A minibinder against an HPr family phosphocarrier protein

The surface this binder covers on the HPr family phosphocarrier protein of Pseudoclavibacter alba is a mostly helical patch of aliphatic side chains, bordered by arginines. All the structures and binding outcomes described here are computed, and none has been measured.

The target sequence is: MFPELPPRENAERAVRIGDPAGIHLRVAAELAAIAERSGCEVTLNECELRRAIRIVALGIRHGDVVTLRVCGPRAEGVLEELRHVLEGER

The starting binder, 89 residues long, is: SKKKIIKKILKKVLKKLKQHGLDVEDFDVDAILEEYGDEEPEDILEKVIFKVYDKVEKQKKEEGDEEEDEEFFRKLIKKVLKAFDKLQQ

Co-folded model of the target and the binder:
Amino acid sequence: MFPELPPRENAERAVRIGDPAGIHLRVAAELAAIAERSGCEVTLNECELRRAIRIVALGIRHGDVVTLRVCGPRAEGVLEELRHVLEGER
Amino acid sequence: SKKKIIKKILKKVLKKLKQHGLDVEDFDVDAILEEYGDEEPEDILEKVIFKVYDKVEKQKKEEGDEEEDEEFFRKLIKKVLKAFDKLQQ
């Protein structure tokens, strides 16, 4: 008999990029670090937030609207943290 | 080996940075690869890109055209990753 896995939380939100330089390497590194320490599965426009240079390669610019999805423990809190970074509040 | 391929990519990156007017003459690819030699190739690539980015950011901060430099880096990173992914297949 296998124990059932607990349900994972899901959170999703559209976010407008506030940084005039878009998602540049500093921001991408912060996003990846948040995602890593969260233990959640995190995507931005269906790209997993694992490696900063690949996040930069998405080509996301100031004023773009992106979709954040977070699946895992405390997903809403993790999503809000990512949103603050993307909207320019640090 | 794959590390020889990463070395070639990094040398091309530095050449493009010099052509863009950035001072990277102190950047020694061979020494960096010796330091990180046991790491995964993509980890090495990312660490080197961060080192270059940090140096350039400090050199260019007083010139005030940060958005043009960020676009240059974005395009460079895209090209580098495309080359890296192709060579891994």

The binder meets the patch with its third and fourth helices. On helix 3, Leu45 and Ile49 lie against target Ile53, Phe50 covers target Leu25, Ala29 and Ala52, and Tyr53 also rests on target Leu25. Binder Glu46 pairs with target Arg51 and hydrogen bonds to the backbone just beyond it. On helix 4, Glu70, Arg74, Ile77, Lys78 and Leu81 extend the packing. Around the edge, binder Glu42, Asp43, Glu57, Glu71 and Asp85 form salt bridges with target arginines.

The predicted effect of Glu46Phe and Tyr53Ile, both on helix 3, is strongly detrimental. The variant cannot be placed reliably on the target, so only the old contacts offer clues. Phenylalanine can neither pair with target Arg51 nor accept hydrogen bonds from the backbone of target Ala52 and Ile53, and isoleucine may fall short of target Leu25.

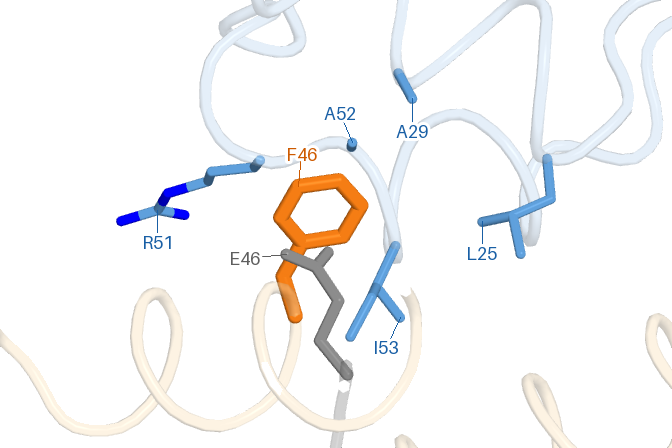
Glu46Phe is shown near target Arg51, Ala52 and Ile53, with the old side chain gray, the new one orange and target residues blue. Dashes in these pictures mark polar contacts in a single prediction; only those that persist from model to model count as bonds in the text.

After Glu42Trp, Asp54Glu, Arg74Leu and Lys78Leu, the binder is expected to show a large loss in affinity relative to the start. No dependable complex emerges. Tryptophan removes the charge that paired binder Glu42 with target Arg51 and Arg54, while the leucines replace side chains lying along target Val56, Ala57 and Gly59. Either change could contribute, whereas binder Asp54 has no steady contact to lose.

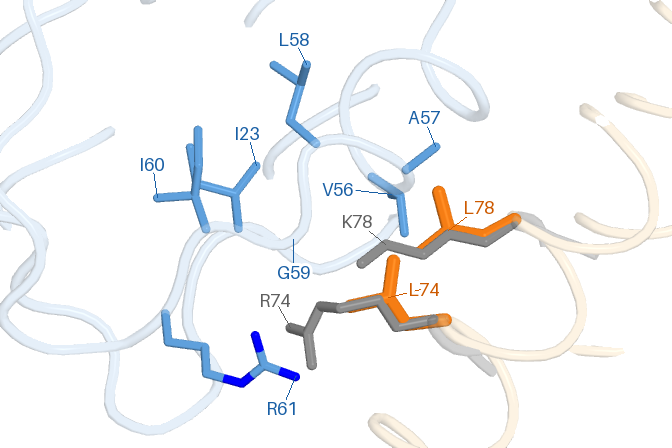
Arg74Leu and Lys78Leu are shown near target Val56, Ala57 and Gly59, with the variant laid onto the earlier pose.

For Glu46Gln and Glu70His, the modelled reading is a probable gain in affinity. Binder Gln46 gives up the salt bridge to target Arg51 but hydrogen bonds to the backbone of target Arg50 as well as Ala52 and Ile53, and now packs against Ala52. An amide both donates and accepts hydrogen bonds, which plausibly suits exposed backbone better than a carboxylate does. Binder His70 keeps its predecessor's contacts with target Ala21 and His24, and binder Asp43 gains a salt bridge to target Arg50, although some other polar contacts lapse. Neither substitution can be credited alone, and both are carried forward in the best design so far.

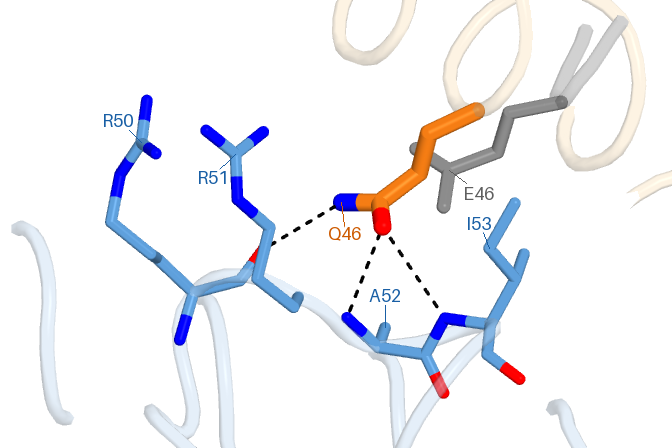
Glu46Gln is shown with target Arg50, Arg51, Ala52 and Ile53.

Once Asp43Glu, Leu45Ile, Phe50Glu and Tyr53Phe are in helix 3, predicted affinity is about unchanged. Binder Glu43 keeps the salt bridge to target Arg50 but not to Arg51, and binder Phe53 covers target Leu25 and Arg26 as the tyrosine does. Binder Ile45 and Glu50 only graze their nonpolar partners. The contacts do not explain why this thinner packing costs so little. The variant is not kept.

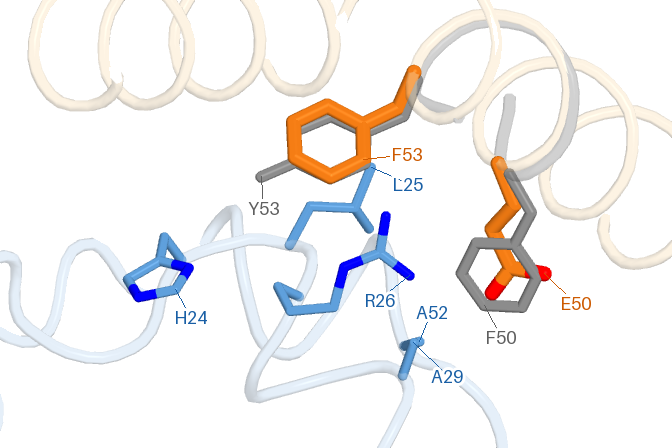
Phe50Glu and Tyr53Phe are shown with target Leu25, Arg26, Ala29 and Ala52.

The computed binding call for Tyr53Arg, Glu57Leu, Leu81Lys and Asp85Phe is a large loss, with no trustworthy placement on the target. The acids that paired with target Arg26 and Arg54 are gone, and positive charges replace side chains that lay against those same arginines. Attraction has probably given way to repulsion at both sites.

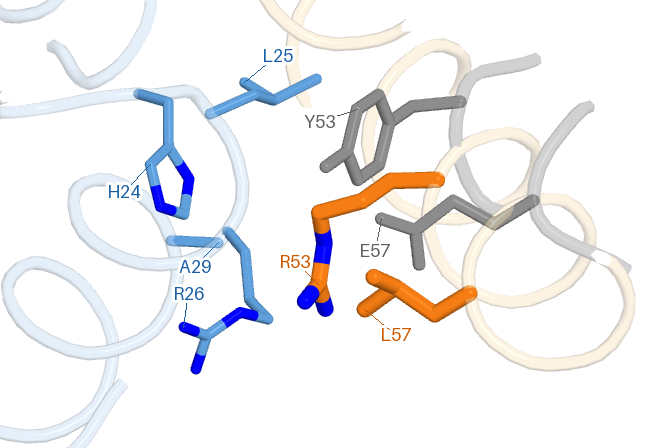
Tyr53Arg and Glu57Leu are shown near target Leu25 and Arg26.

The modelled effect of Gln46Met and Phe50Arg on binding is strongly detrimental. Binder Met46 still touches target Ala52 and Ile53 but makes none of the backbone hydrogen bonds. The new arginine reaches target Ala29 and leaves Leu25 and Ala52, while binder Asp43 loses its salt bridges. Since an earlier variant tolerates the removal of binder Phe50, suspicion falls on the missing amide or the added positive charge.

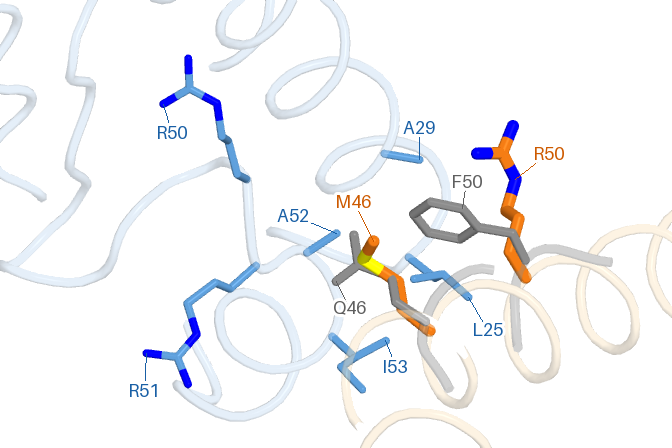
Gln46Met and Phe50Arg are shown with target Leu25, Ala29, Ala52 and Ile53.

After Glu42Ala, Asp43Ala, Arg74Glu and Phe84Ile, predicted affinity falls far below that of the best design so far. The binding geometry is left uncertain. The alanines cannot pair with target Arg50, Arg51 and Arg54, and binder Glu74 would put a carboxylate beside nonpolar target Val56. Both seem likelier causes than the removal of binder Phe84, which only brushes target Arg54.

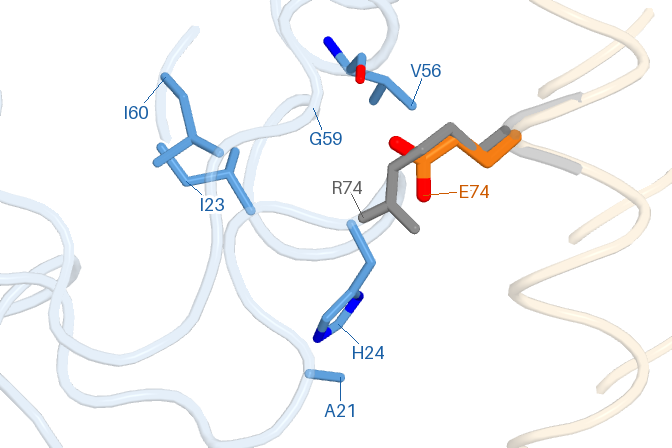
Arg74Glu is shown near target Ala21, Val56 and Gly59, with the variant laid onto the earlier pose.

Tyr53Glu with His70Asn reads in the model as a probable loss in affinity. Binder Glu53 retains target Leu25 but no longer lies against Arg26, and gains no salt bridge in exchange. Binder Asn70 retains target His24 but loses Ala21. The rings apparently cover this end of the patch better than the smaller polar groups do.

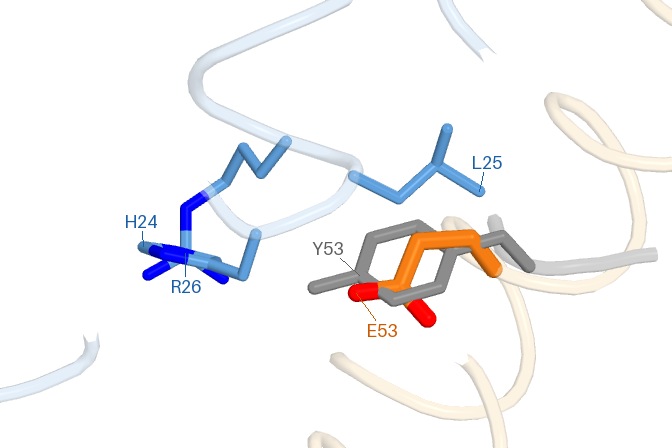
Tyr53Glu is shown with target His24, Leu25 and Arg26.

Once Gln46Asn and His70Met are in the sequence, affinity is expected to be much lower. Binder Asn46 preserves the backbone hydrogen bonds but, being one methylene shorter, may fit less snugly, and it no longer packs against target Ala52. Binder Met70 keeps target His24 and trades Ala21 for Arg26, which binder Tyr53 releases. These modest shifts do not fully explain so large a loss.

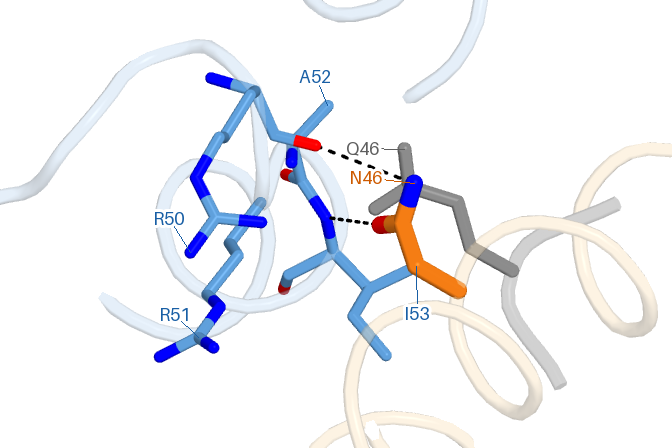
Gln46Asn is shown with target Arg50, Arg51, Ala52 and Ile53.

The predicted call for Glu42Asp, Glu57Ile, His70Phe and Leu81Lys is a large loss in binding, and the model settles on no clear complex. Near target Arg54, the binder's acid at position 42 is shortened and a like charge replaces its leucine at 81. Isoleucine cannot pair with target Arg26, and phenylalanine removes the polarity beside target His24. Any of these may contribute.

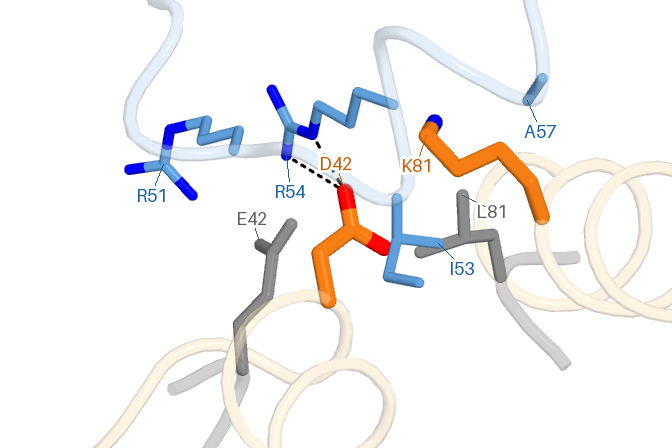
Glu42Asp and Leu81Lys are shown near target Arg51, Ile53 and Arg54.

The computed effect of Lys78Asn and Asp85Glu, both on helix 4, is roughly neutral. Binder Glu85 maintains the salt bridge to target Arg54, suggesting that charge matters more than length there. Binder Asn78 all but loses the lysine's contact with target Ala57, at little apparent cost. Neither substitution is carried forward.

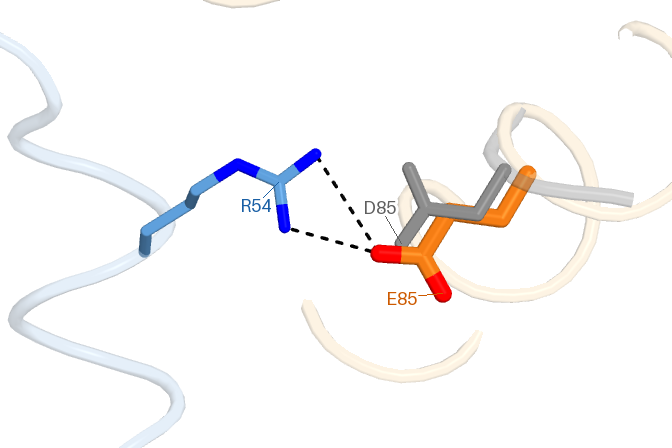
Asp85Glu is shown with target Arg54.

After Lys12Leu, Gly37Ala, Leu45Ile and Arg74Phe, the binder shows a predicted gain in affinity over the best design so far. Where binder Arg74 lay against target Val56 alone, Phe74 spreads across target Val56, Ala57 and Gly59. A flat ring suits such small residues, and it removes a positive charge facing an arginine-rich surface. This is a plausible source of the gain, though it is not tested alone. Binder Leu12 on helix 1 and Ala37 in a loop make no lasting target contact, and binder Ile45 only skims target Ile53. All four substitutions are carried forward.

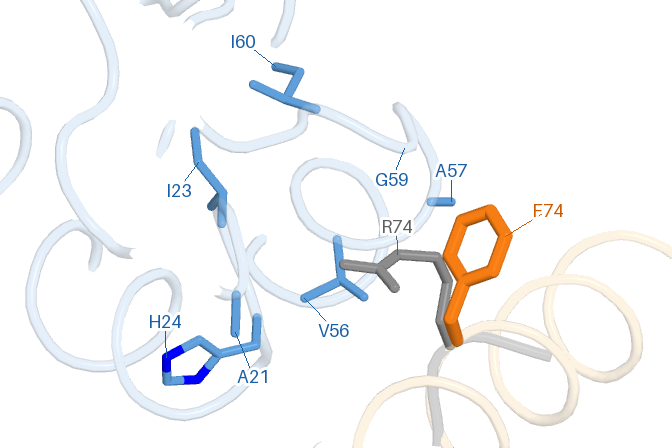
Arg74Phe is shown with target Val56, Ala57 and Gly59.

For Glu42Tyr, Gln46Val, Glu57Trp and Phe84Asp, the computed reading is probably a large loss in affinity. No reliable arrangement with the target is found. Valine has no side-chain group to hydrogen bond with the target backbone, and the aromatic residues cannot replace the salt bridges to target Arg54 and Arg26, so several polar anchors presumably fail together.

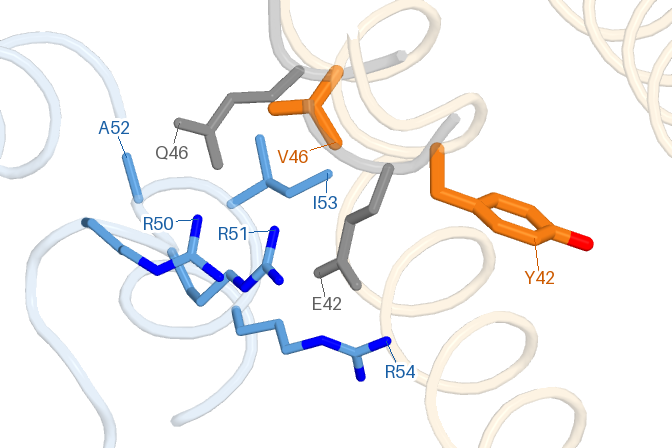
Gln46Val and Glu42Tyr are shown near target Arg50 through Arg54, with the variant laid onto the earlier pose.

Once Gln46Met and Asp85Gln are in place, modelled affinity is much lower. Methionine again keeps contact with target Ala52 and Ile53 while forfeiting the backbone hydrogen bonds, and binder Gln85 lets go of target Arg54. Binder Asp43 also parts from target Arg50, and binder Ile49 from target Ile53. The repeat suggests that nonpolar contact alone is insufficient at position 46.

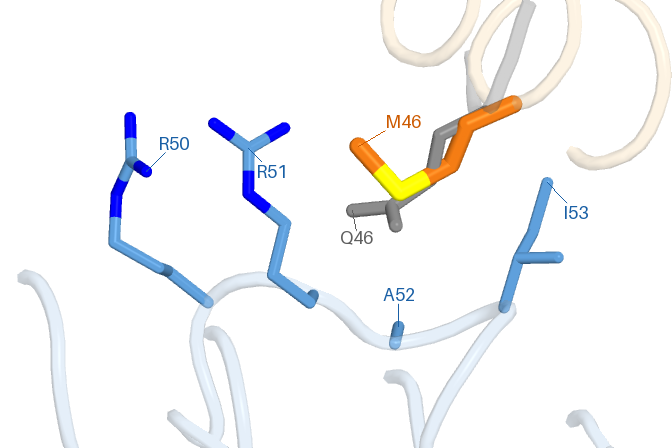
Gln46Met is shown with target Arg50, Arg51, Ala52 and Ile53.

The binding call for Gln46Asn, Glu57Met, His70Asn and Phe74Tyr is a large predicted loss. Binder Asn46 now misses the backbone of target Arg50 as well as the packing against Ala52. Binder Met57 abandons target Arg26, and binder Asn70 loses target Ala21. Tyrosine keeps the contacts of binder Phe74, so the other changes are the more obvious suspects.

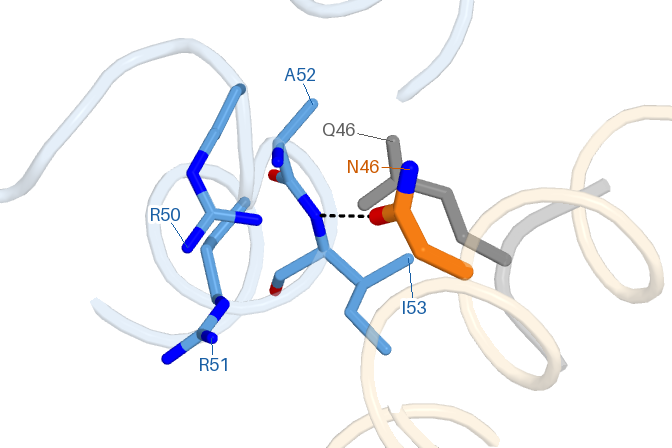
Gln46Asn is shown beside target Arg50 through Ile53.

The expected effect of Ile45Tyr, Glu57Thr, Lys78Gln and Leu81Gln on binding is detrimental. Binder Tyr45 packs more fully against target Ile53, and binder Gln78 adds a hydrogen bond to the backbone of target Ala57. However, binder Thr57 makes no salt bridge with target Arg26, binder Gln81 shifts from target Ile53 to Ala57, and binder Phe74 loses that alanine. The new contacts apparently fail to repay the old ones.

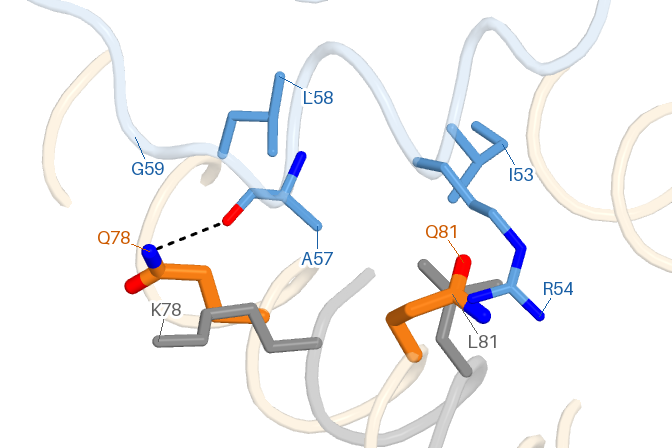
Leu81Gln and Lys78Gln are shown with target Ile53, Arg54 and Ala57.

After Glu42Phe, Tyr53Glu, His70Asp and Leu81Glu, the binder shows a large computed loss in affinity relative to the best design so far. Binder Phe42 gains contact with target Ile53 but loses the salt bridge to Arg54. Binder Glu81 takes up that pairing but surrenders the leucine's packing against target Ile53 and Arg54. Binder Glu53 keeps the tyrosine's partners, while binder Asp70 loses target Ala21. Charge and nonpolar bulk may not be interchangeable between positions 42 and 81, though the lost rings could also matter.

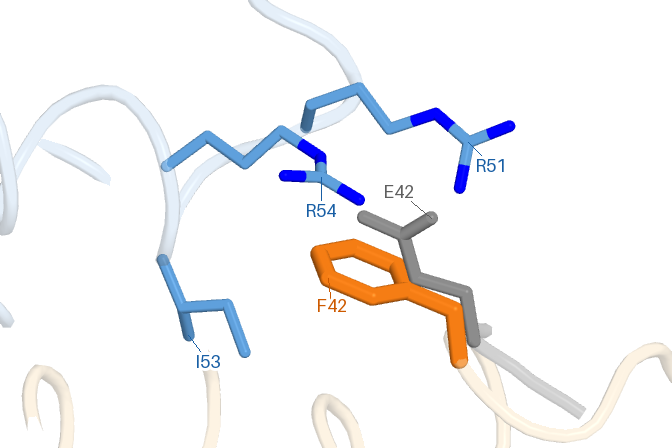
Glu42Phe is shown with target Arg51, Ile53 and Arg54.

The best design overall carries Lys12Leu, Gly37Ala, Leu45Ile, Glu46Gln, Glu70His and Arg74Phe. It is predicted to bind far better than the start, and its interface is modelled with confidence.

Its sequence is: SKKKIIKKILKLVLKKLKQHGLDVEDFDVDAILEEYADEEPEDIIQKVIFKVYDKVEKQKKEEGDEEEDHEFFFKLIKKVLKAFDKLQQ

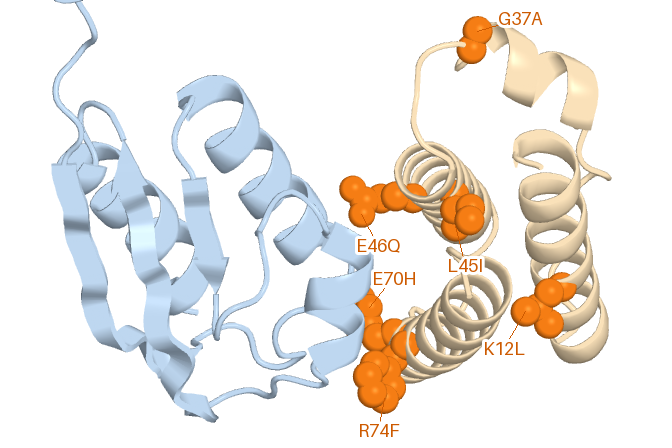
The final complex is shown with the target pale blue, the binder pale orange and the side chains that differ from the start as orange spheres.

Against this target, the predictions favor glutamine at binder position 46, where its amide meets the backbone of target Arg50, Ala52 and Ile53. Every variant with asparagine or a nonpolar residue there fares far worse, though always alongside other substitutions. They also favor nonpolar side chains at binder positions 49, 77 and 81 around target Ile53, the first two on the evidence of contacts alone. Rings appear to suit the rest of the patch: binder Phe74 over target Val56, Ala57 and Gly59, binder His70 against target Ala21 and His24, and tyrosine or phenylalanine at binder position 53 against target Leu25 and Arg26.

At the rim, the predictions favor acids at binder positions 42, 43, 57 and 85, facing target Arg26, Arg50, Arg51 and Arg54. Either acid appears acceptable at 43 and 85, and binder positions 45, 50 and 78 show some latitude. The changes to avoid, as far as combined substitutions can show, are stripping those acids, placing positive charge beside the target's arginines, making position 81 polar, and shortening or removing the amide side chain at position 46.